# Nanobody replacements against an HTH HARE-type domain-containing protein

The target was an HTH HARE-type domain-containing protein from Anaerolineae.

Target sequence, possibly a single domain: MKILEPDYNSPPITDQALKILDVLQDKPGEWMKRKEIALALGKRRLTPYDIELLQRLCDEKLAEIGKRPNPTPIGFEYAYRAMSED

Starting nanobody, numbered sequentially rather than by an antibody scheme: QVQLQESGGGLVQAGGSLRLSCAASEHIDGINVLGWFRQAPGKEREFVAAINLLRRSTYYADSVKGRFTISRDNAKRTQYLQMSSLKPEDTAVYYCAASTGRYVSTRPEDWAYWGQGTQVTVSS

The predicted pose of the binder on its target:
């Protein structure tokens, strides 16, 4: 039984952040680009706030971020996936 | 003031089943852990089951493992405790609870929101 101690210094994960996390968790192990996440949320694109929430999820080790090469002038794009429990 | 409200308690014969429901009076942002506790007469309130929404994981006290199932209806703000193979020792007042923490705790004092309880009585 995995009963863990409370995290006294972490603010709660908001409902909007959980909604984003749910999108990632519906495809466990799969990397999702920002545009794919936006589509799953019913949006054309992620807002700056959505990106901030993705970063929060990564900071809390609930998700992880990666860079993927692409043929744009910038040369990469970000992708995210839910962190698995090992 | 947000209140949780349990329903579905009652009298049942040993070996029977009940499903408890818990609903919130209004939306609470940041609820990530849902759970159930119970208290028999003369005993301390004890942990029964929880679901961690951040990890999609469920947790059960050893005494109920394999017989009880916690779940949530994402479309409704309702959590459920399906109780099967009930025994007289399951007789208690059952409380639903909710937490804004990231982890499940078996300590009642770590849970922020509580219902008023519903009686479950299992006759032999």
């Amino acid at each position: 039984m995995k009963i863990l101690e409370p995290d006294y210094n972490s603010p709660p994960i908001t409902d909007q952040a959980l909604k984003i996390l749910d999108v990632l968790q519906d495809k466990p192990g799969e990397w999702m680009k920002r545009k794919e996440i936006a589509l799953a949320l019913g949006k054309r694109r992620l807002t700056p706030y959505d990106i901030e929430l993705l970063q929060r999820l990564c900071d809390e080790k609930l998700a992880e971020i990666g860079k993927r090469p692409n043929p744009t002038p910038i040369g990469f794009e970000y992708a995210y996936r839910a962190m698995s429990e090992d | 003031q947000v209140q949780l409200q349990e329903s579905g308690g009652g009298l049942v014969q040993a070996g029977g089943s009940l499903r408890l429901s818990c609903a919130a009076s209004e939306h609470i942002d940041g609820i990530n852990v849902l759970g159930w506790f119970r208290q028999a007469p003369g005993k301390e309130r004890e942990f029964v089951a929880a679901i961690n929404l951040l990890r999609r994981s469920t947790y059960y006290a050893d005494s109920v493992k394999g017989r009880f199932t916690i779940s949530r209806d994402n479309a409704k703000r309702t959590q459920y405790l399906q109780m099967s193979s009930l025994k007289p020792e399951d007789t208690a007042v059952y409380y639903c609870a909710a937490s804004t923490g990231r982890y499940v705790s078996t300590r009642p004092e770590d849970w922020a929101y509580w219902g008023q309880g519903t009686q479950v009585t299992v006759s032999s």

All structures and binding changes were predicted by a computational model, and none was measured.

1. With the binder replacement Tyr103→Asp in CDR3, the predicted interaction with the target benefited. Tyrosine had rested against target Leu4, Glu5 and Asp7, whereas aspartate kept only the Leu4 contact. The contacts did not explain why a smaller, negative side chain did better beside this acidic stretch. The mutant became the working design.

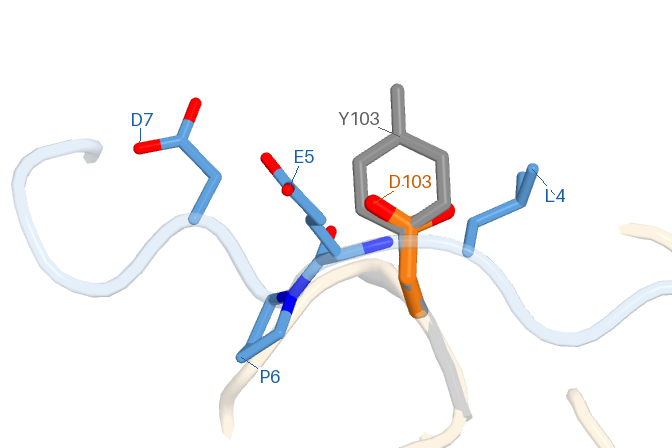
Tyr103→Asp, with the old side chain in gray, the new one in orange, and target Leu4, Glu5, Pro6 and Asp7 in blue. In every panel, a dashed line is a polar contact in that particular model; the description keeps to bonds found in a majority of the models.

2. In the Arg55→Gln mutant, predicted recognition of the target was far poorer than in the working design. This CDR2 arginine had lain against target Glu85 and formed a salt bridge with it. The mutant could not be placed reliably on the target, possibly because neutral glutamine cannot supply that charge pairing.

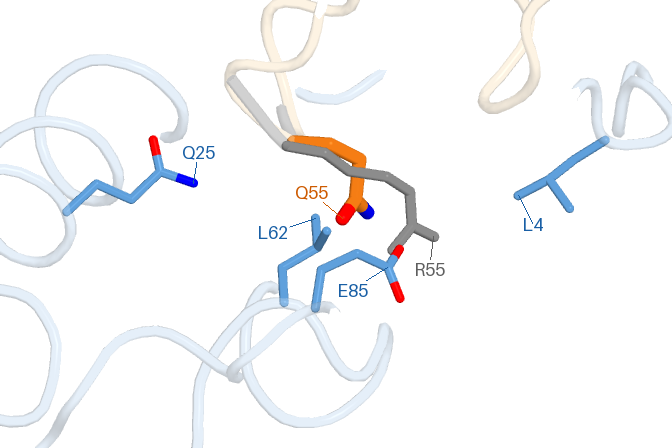
Arg55→Gln, overlaid on the earlier design's pose, with target Leu4, Gln25, Leu62 and Glu85.

3. Arg102→Ile in CDR3 raised the binder's predicted affinity. Arginine had hydrogen-bonded to target Ser10 and the Pro11 backbone, touched Ile13 and formed a salt bridge with Glu60, but it also sat near the target's own Arg56. Isoleucine packed against target Ile13 and Leu62. Nonpolar contact and relief of charge repulsion may have outweighed the lost polar bonds. The gain came even though binder Gly30 lost its backbone hydrogen bond to target Asp15, and binder Leu53 its packing against target Leu18. The replacement was carried forward.

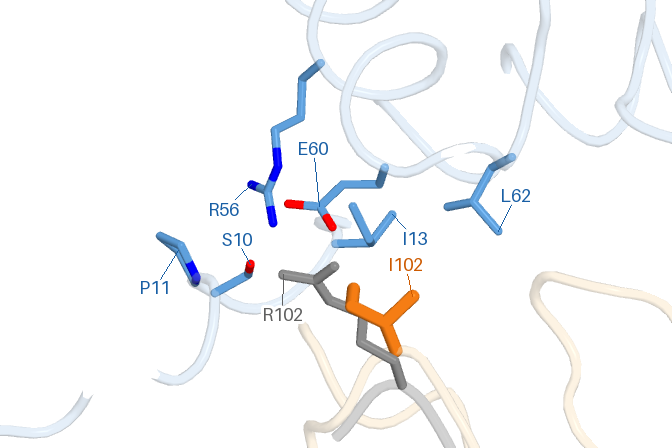
Arg102→Ile with target Ser10, Pro11, Ile13, Arg56, Glu60 and Leu62.

4. Given Gly30→Asp in CDR1, the mutant was expected to fall far short of the working design in binding the target. Glycine had only grazed target Pro12, Ile13 and Asp15, and the mutant had no dependable binding position. An added side chain may have crowded this spot while bringing negative charge close to Asp15.

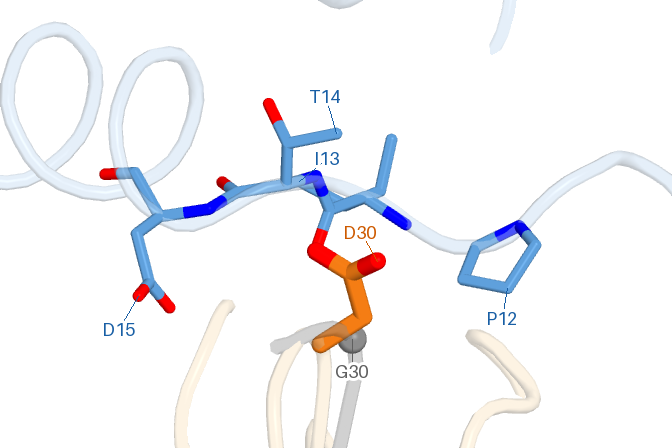
Gly30→Asp, overlaid on the earlier design's pose, with target Pro12, Ile13, Thr14 and Asp15.

5. Where Leu54→Phe was made in CDR2, predicted affinity dropped sharply. Leucine had nestled against target Ile13, Leu21 and Leu62, with its backbone hydrogen-bonded to Gln25. No trustworthy complex emerged with phenylalanine, which suggested that hydrophobicity alone was insufficient and that a rigid ring fitted this patch poorly.

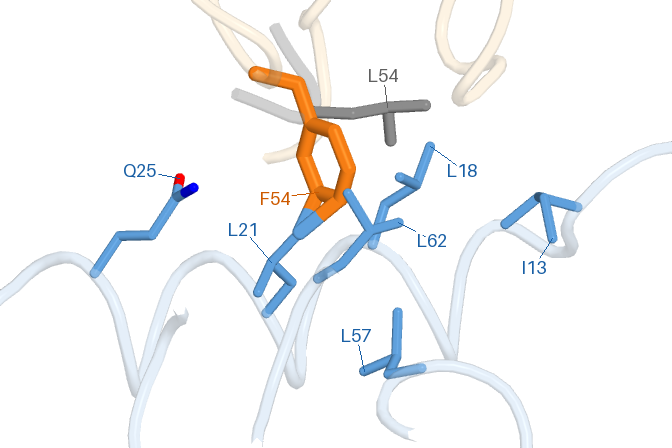
Leu54→Phe with target Ile13, Leu18, Leu21, Gln25, Leu57 and Leu62.

6. The modelled interaction between the target and the Arg56→Glu mutant suffered badly. The binder's Arg56, in CDR2, had formed salt bridges with target Asp22 and Asp26. It had also leaned on target Gln25, hydrogen-bonding to its side chain and backbone. The mutant's placement was uncertain, and the reversed charge probably turned attraction to the aspartates into repulsion.

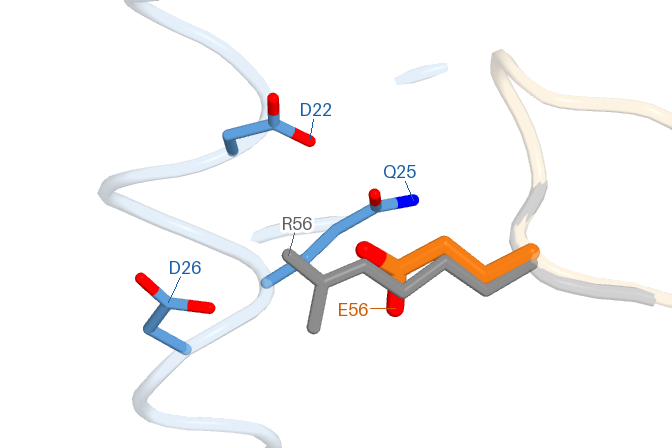
Binder Arg56→Glu, overlaid on the earlier design's pose, with target Asp22, Gln25 and Asp26.

7. In the Arg55→Thr mutant, computed recognition was much poorer than in the working design. There, arginine contacted target Leu62 and hydrogen-bonded to the Lys61 backbone, besides pairing with Glu85. Threonine, like glutamine, left the complex unresolved. Both results were consistent with a need for arginine's reach and its charged, hydrogen-bonding tip.

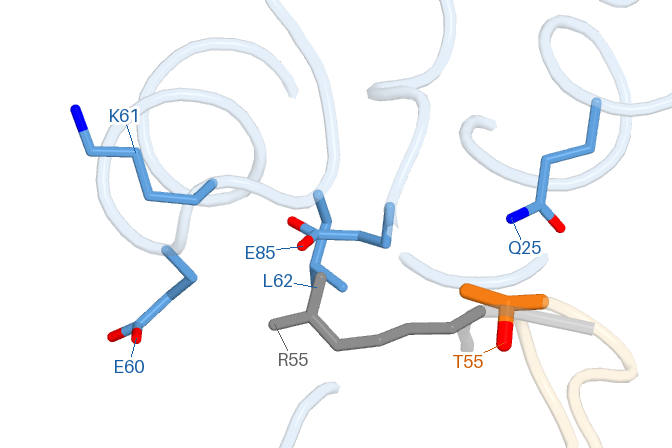
Arg55→Thr, overlaid on the earlier design's pose, with target residues including Lys61, Leu62 and Glu85.

8. Ile102→Leu lowered predicted affinity. Leucine still touched target Ile13 but met Glu60 instead of Leu62. Elsewhere, binder Gly30 regained its backbone hydrogen bond to target Asp15, while binder Arg55 lost its bond to the target Lys61 backbone. Moving the side chain's branch point may have loosened the fit around target Leu62. Isoleucine stayed.

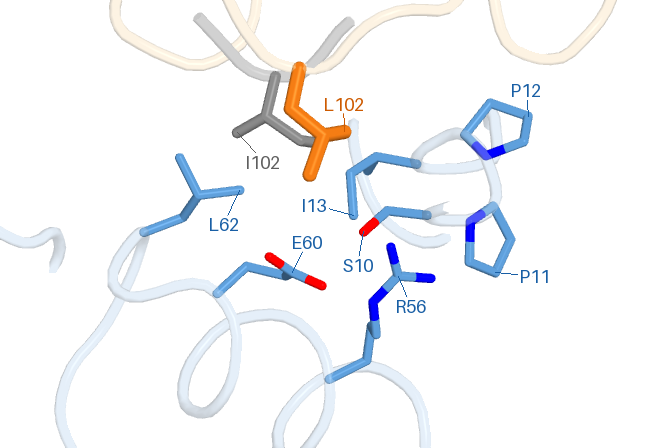
Ile102→Leu with target residues including Ile13, Glu60 and Leu62.

9. Given Leu54→Asn, the mutant was expected to bind far more weakly than the working design. It found no well-defined position on the target. Asparagine is close to leucine in size, but its polar amide was probably a poor partner for the nonpolar side chains of target Ile13, Leu21 and Leu62.

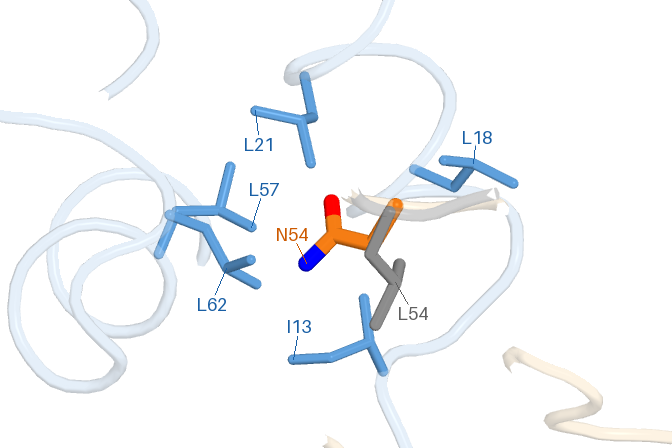
Leu54→Asn, overlaid on the earlier design's pose, with target Ile13, Leu18, Leu21, Leu57 and Leu62.

10. Where Arg56→Ala was made, the binder's computed affinity fell steeply. No reliable arrangement was obtained, and a methyl group could not reproduce arginine's bonds to target Asp22, Gln25 and Asp26. Because alanine is uncharged, the result suggested that losing those bonds was costly even without the repulsion glutamate might add.

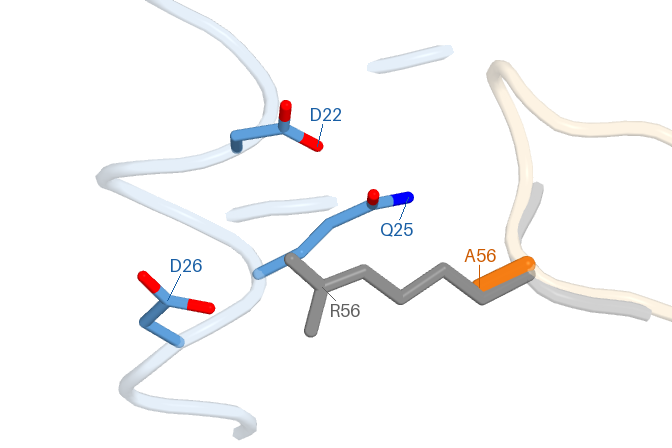
Binder Arg56→Ala, overlaid on the earlier design's pose, with target Asp22, Gln25 and Asp26.

11. The predicted interaction between the target and the Arg56→Ser mutant suffered heavily. The binding geometry was again uncertain. Serine can form hydrogen bonds, but it presumably lacked the length and positive charge needed to engage target Asp22 and Asp26 together.

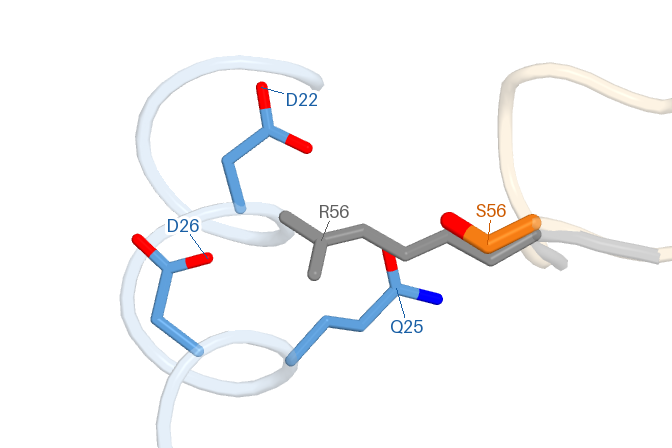
Binder Arg56→Ser, overlaid on the earlier design's pose, with target Asp22, Gln25 and Asp26.

12. In the Asn32→Arg mutant, modelled recognition was far poorer than in the working design. This CDR1 asparagine had hydrogen-bonded to the backbone of target Ile13, and the mutant could not be positioned with confidence. Arginine may have been too long for a site where a compact amide already reached the target's main chain.

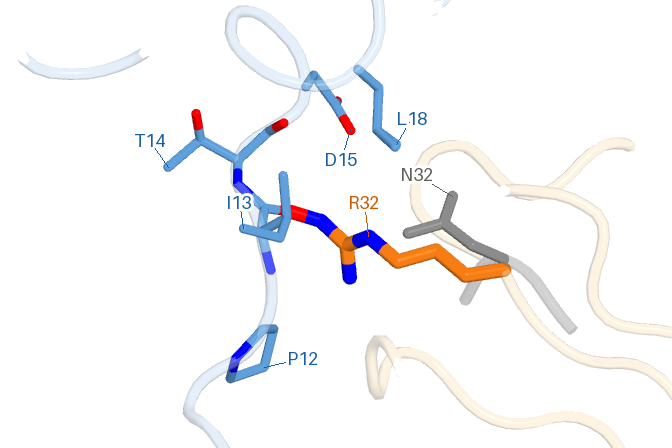
Asn32→Arg with target Pro12, Ile13, Thr14, Asp15 and Leu18.

13. Leu53→Val in CDR2 raised predicted affinity. In the working design, leucine had only brushed target Leu18 and Gln25, whereas valine packed against Leu18. The shorter, beta-branched side chain seemed to sit better on this target helix, restoring a contact that had faded with Arg102→Ile. The mutant became the working design.

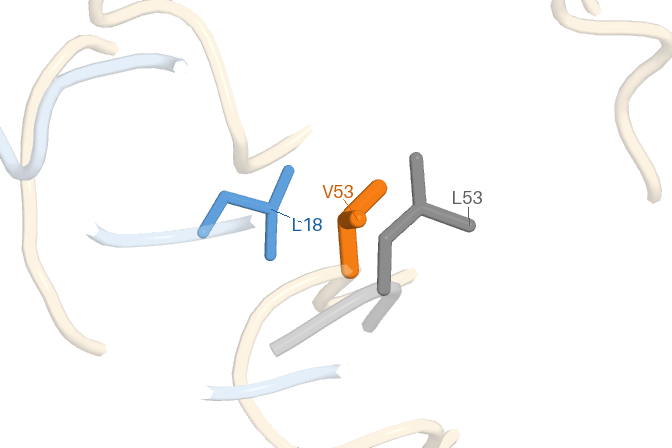
Leu53→Val with target Leu18.

14. Given Gly101→Ser in CDR3, the mutant was expected to roughly equal the working design in binding the target. Neither residue made a lasting contact with the target, which probably explained why a small added side chain mattered little. Glycine was retained.

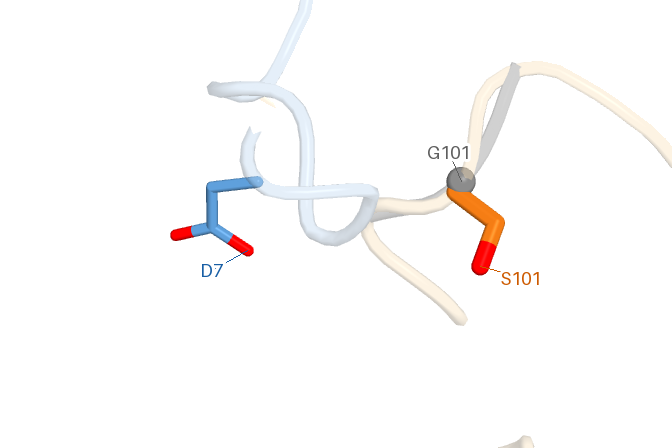
Gly101→Ser with target Asp7.

15. Where Leu54→Trp was made, modelled affinity declined greatly. The mutant yielded no convincing complex. Tryptophan's indole is bulkier still than phenylalanine's ring, and it probably could not fit where leucine lay among target Ile13, Leu21 and Leu62.

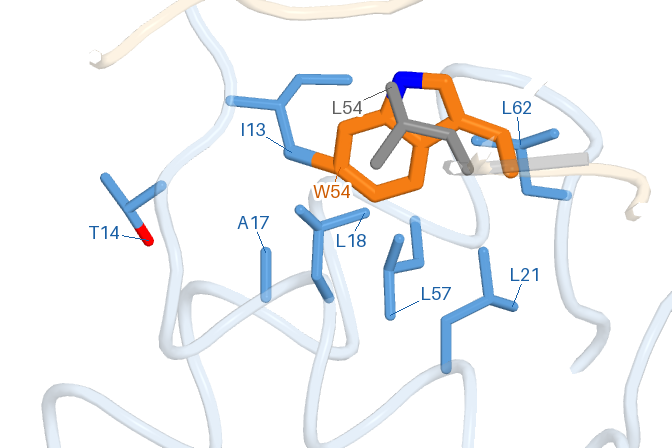
Leu54→Trp with target residues including Ile13, Leu18, Leu21 and Leu62.

16. The computed interaction between the target and the Asp29→Tyr mutant suffered severely. This CDR1 aspartate had contacted target Thr14 and Asp15 and hydrogen-bonded to the Asp15 backbone, despite the nearby like charge. Tyrosine kept only the Thr14 contact, and binder Thr100 lost its packing against target Pro12. The lost interactions apparently mattered more than any relief from repulsion.

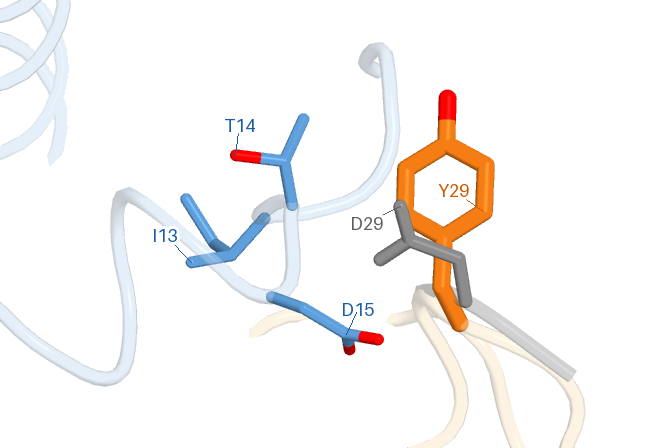
Asp29→Tyr with target Ile13, Thr14 and Asp15.

17. In the Leu54→Gly mutant, predicted recognition was much poorer than in the working design. No clear binding mode emerged. Glycine offered no side chain to cover target Ile13, Leu21 and Leu62, and it may also have made CDR2 more flexible. Together with the aromatic and polar replacements, this pointed to a need for both leucine's size and its nonpolar character.

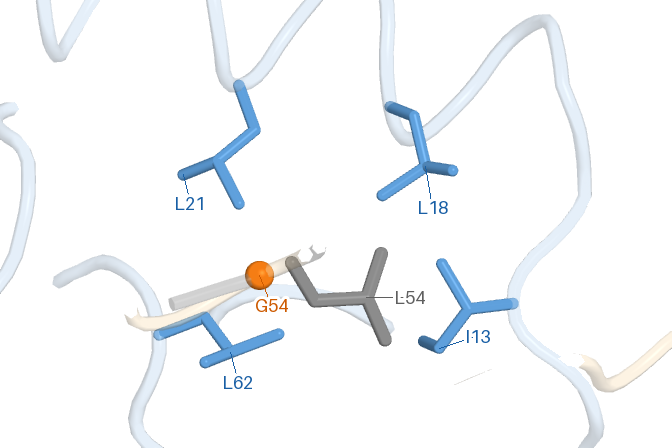
Leu54→Gly with target Ile13, Leu18, Leu21 and Leu62.

The best design combined Tyr103→Asp, Arg102→Ile and Leu53→Val. It was predicted to bind far better than the starting nanobody, and its interface was modelled with confidence.

Final sequence: QVQLQESGGGLVQAGGSLRLSCAASEHIDGINVLGWFRQAPGKEREFVAAINVLRRSTYYADSVKGRFTISRDNAKRTQYLQMSSLKPEDTAVYYCAASTGIDVSTRPEDWAYWGQGTQVTVSS

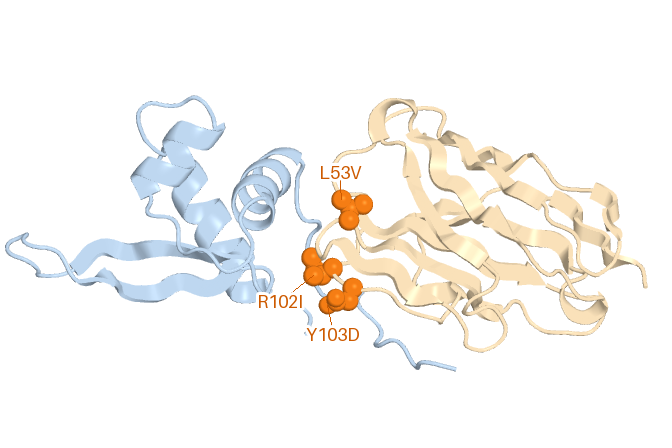
The whole final complex, with the target in pale blue, the binder in pale orange and the side chains that differ from the start as orange spheres.

The predictions favored a binder that met the target's hydrophobic patch with medium-sized aliphatic side chains. Binder Leu54 covered target Ile13, Leu21 and Leu62, binder Val53 met target Leu18, and binder Ile102 lay against target Ile13, Glu60 and Leu62. Aspartate was preferred to tyrosine at binder position 103, for no evident structural reason.

Around that patch, they favored arginine at binder position 56, facing target Asp22, Gln25 and Asp26, and at position 55, against target Leu62 and the Lys61 backbone. The earlier salt bridge from Arg55 was absent in the final complex, where binder Tyr59 hydrogen-bonded to target Glu85, so charge pairing may not have been that arginine's whole contribution. In CDR1, the short polar side chains of Asp29 and Asn32 bonded to the target backbone at Asp15 and Ile13. Binder His27 and Thr100 contacted target Asp15 and Pro12 respectively, but were never varied.

The changes to avoid in the binder, by these predictions, were aromatic, polar or missing side chains at position 54, shorter neutral residues at 55 or 56, negative charge at 30 or 56, bulky residues at 29 or 32 and, less severely, leucine at 102.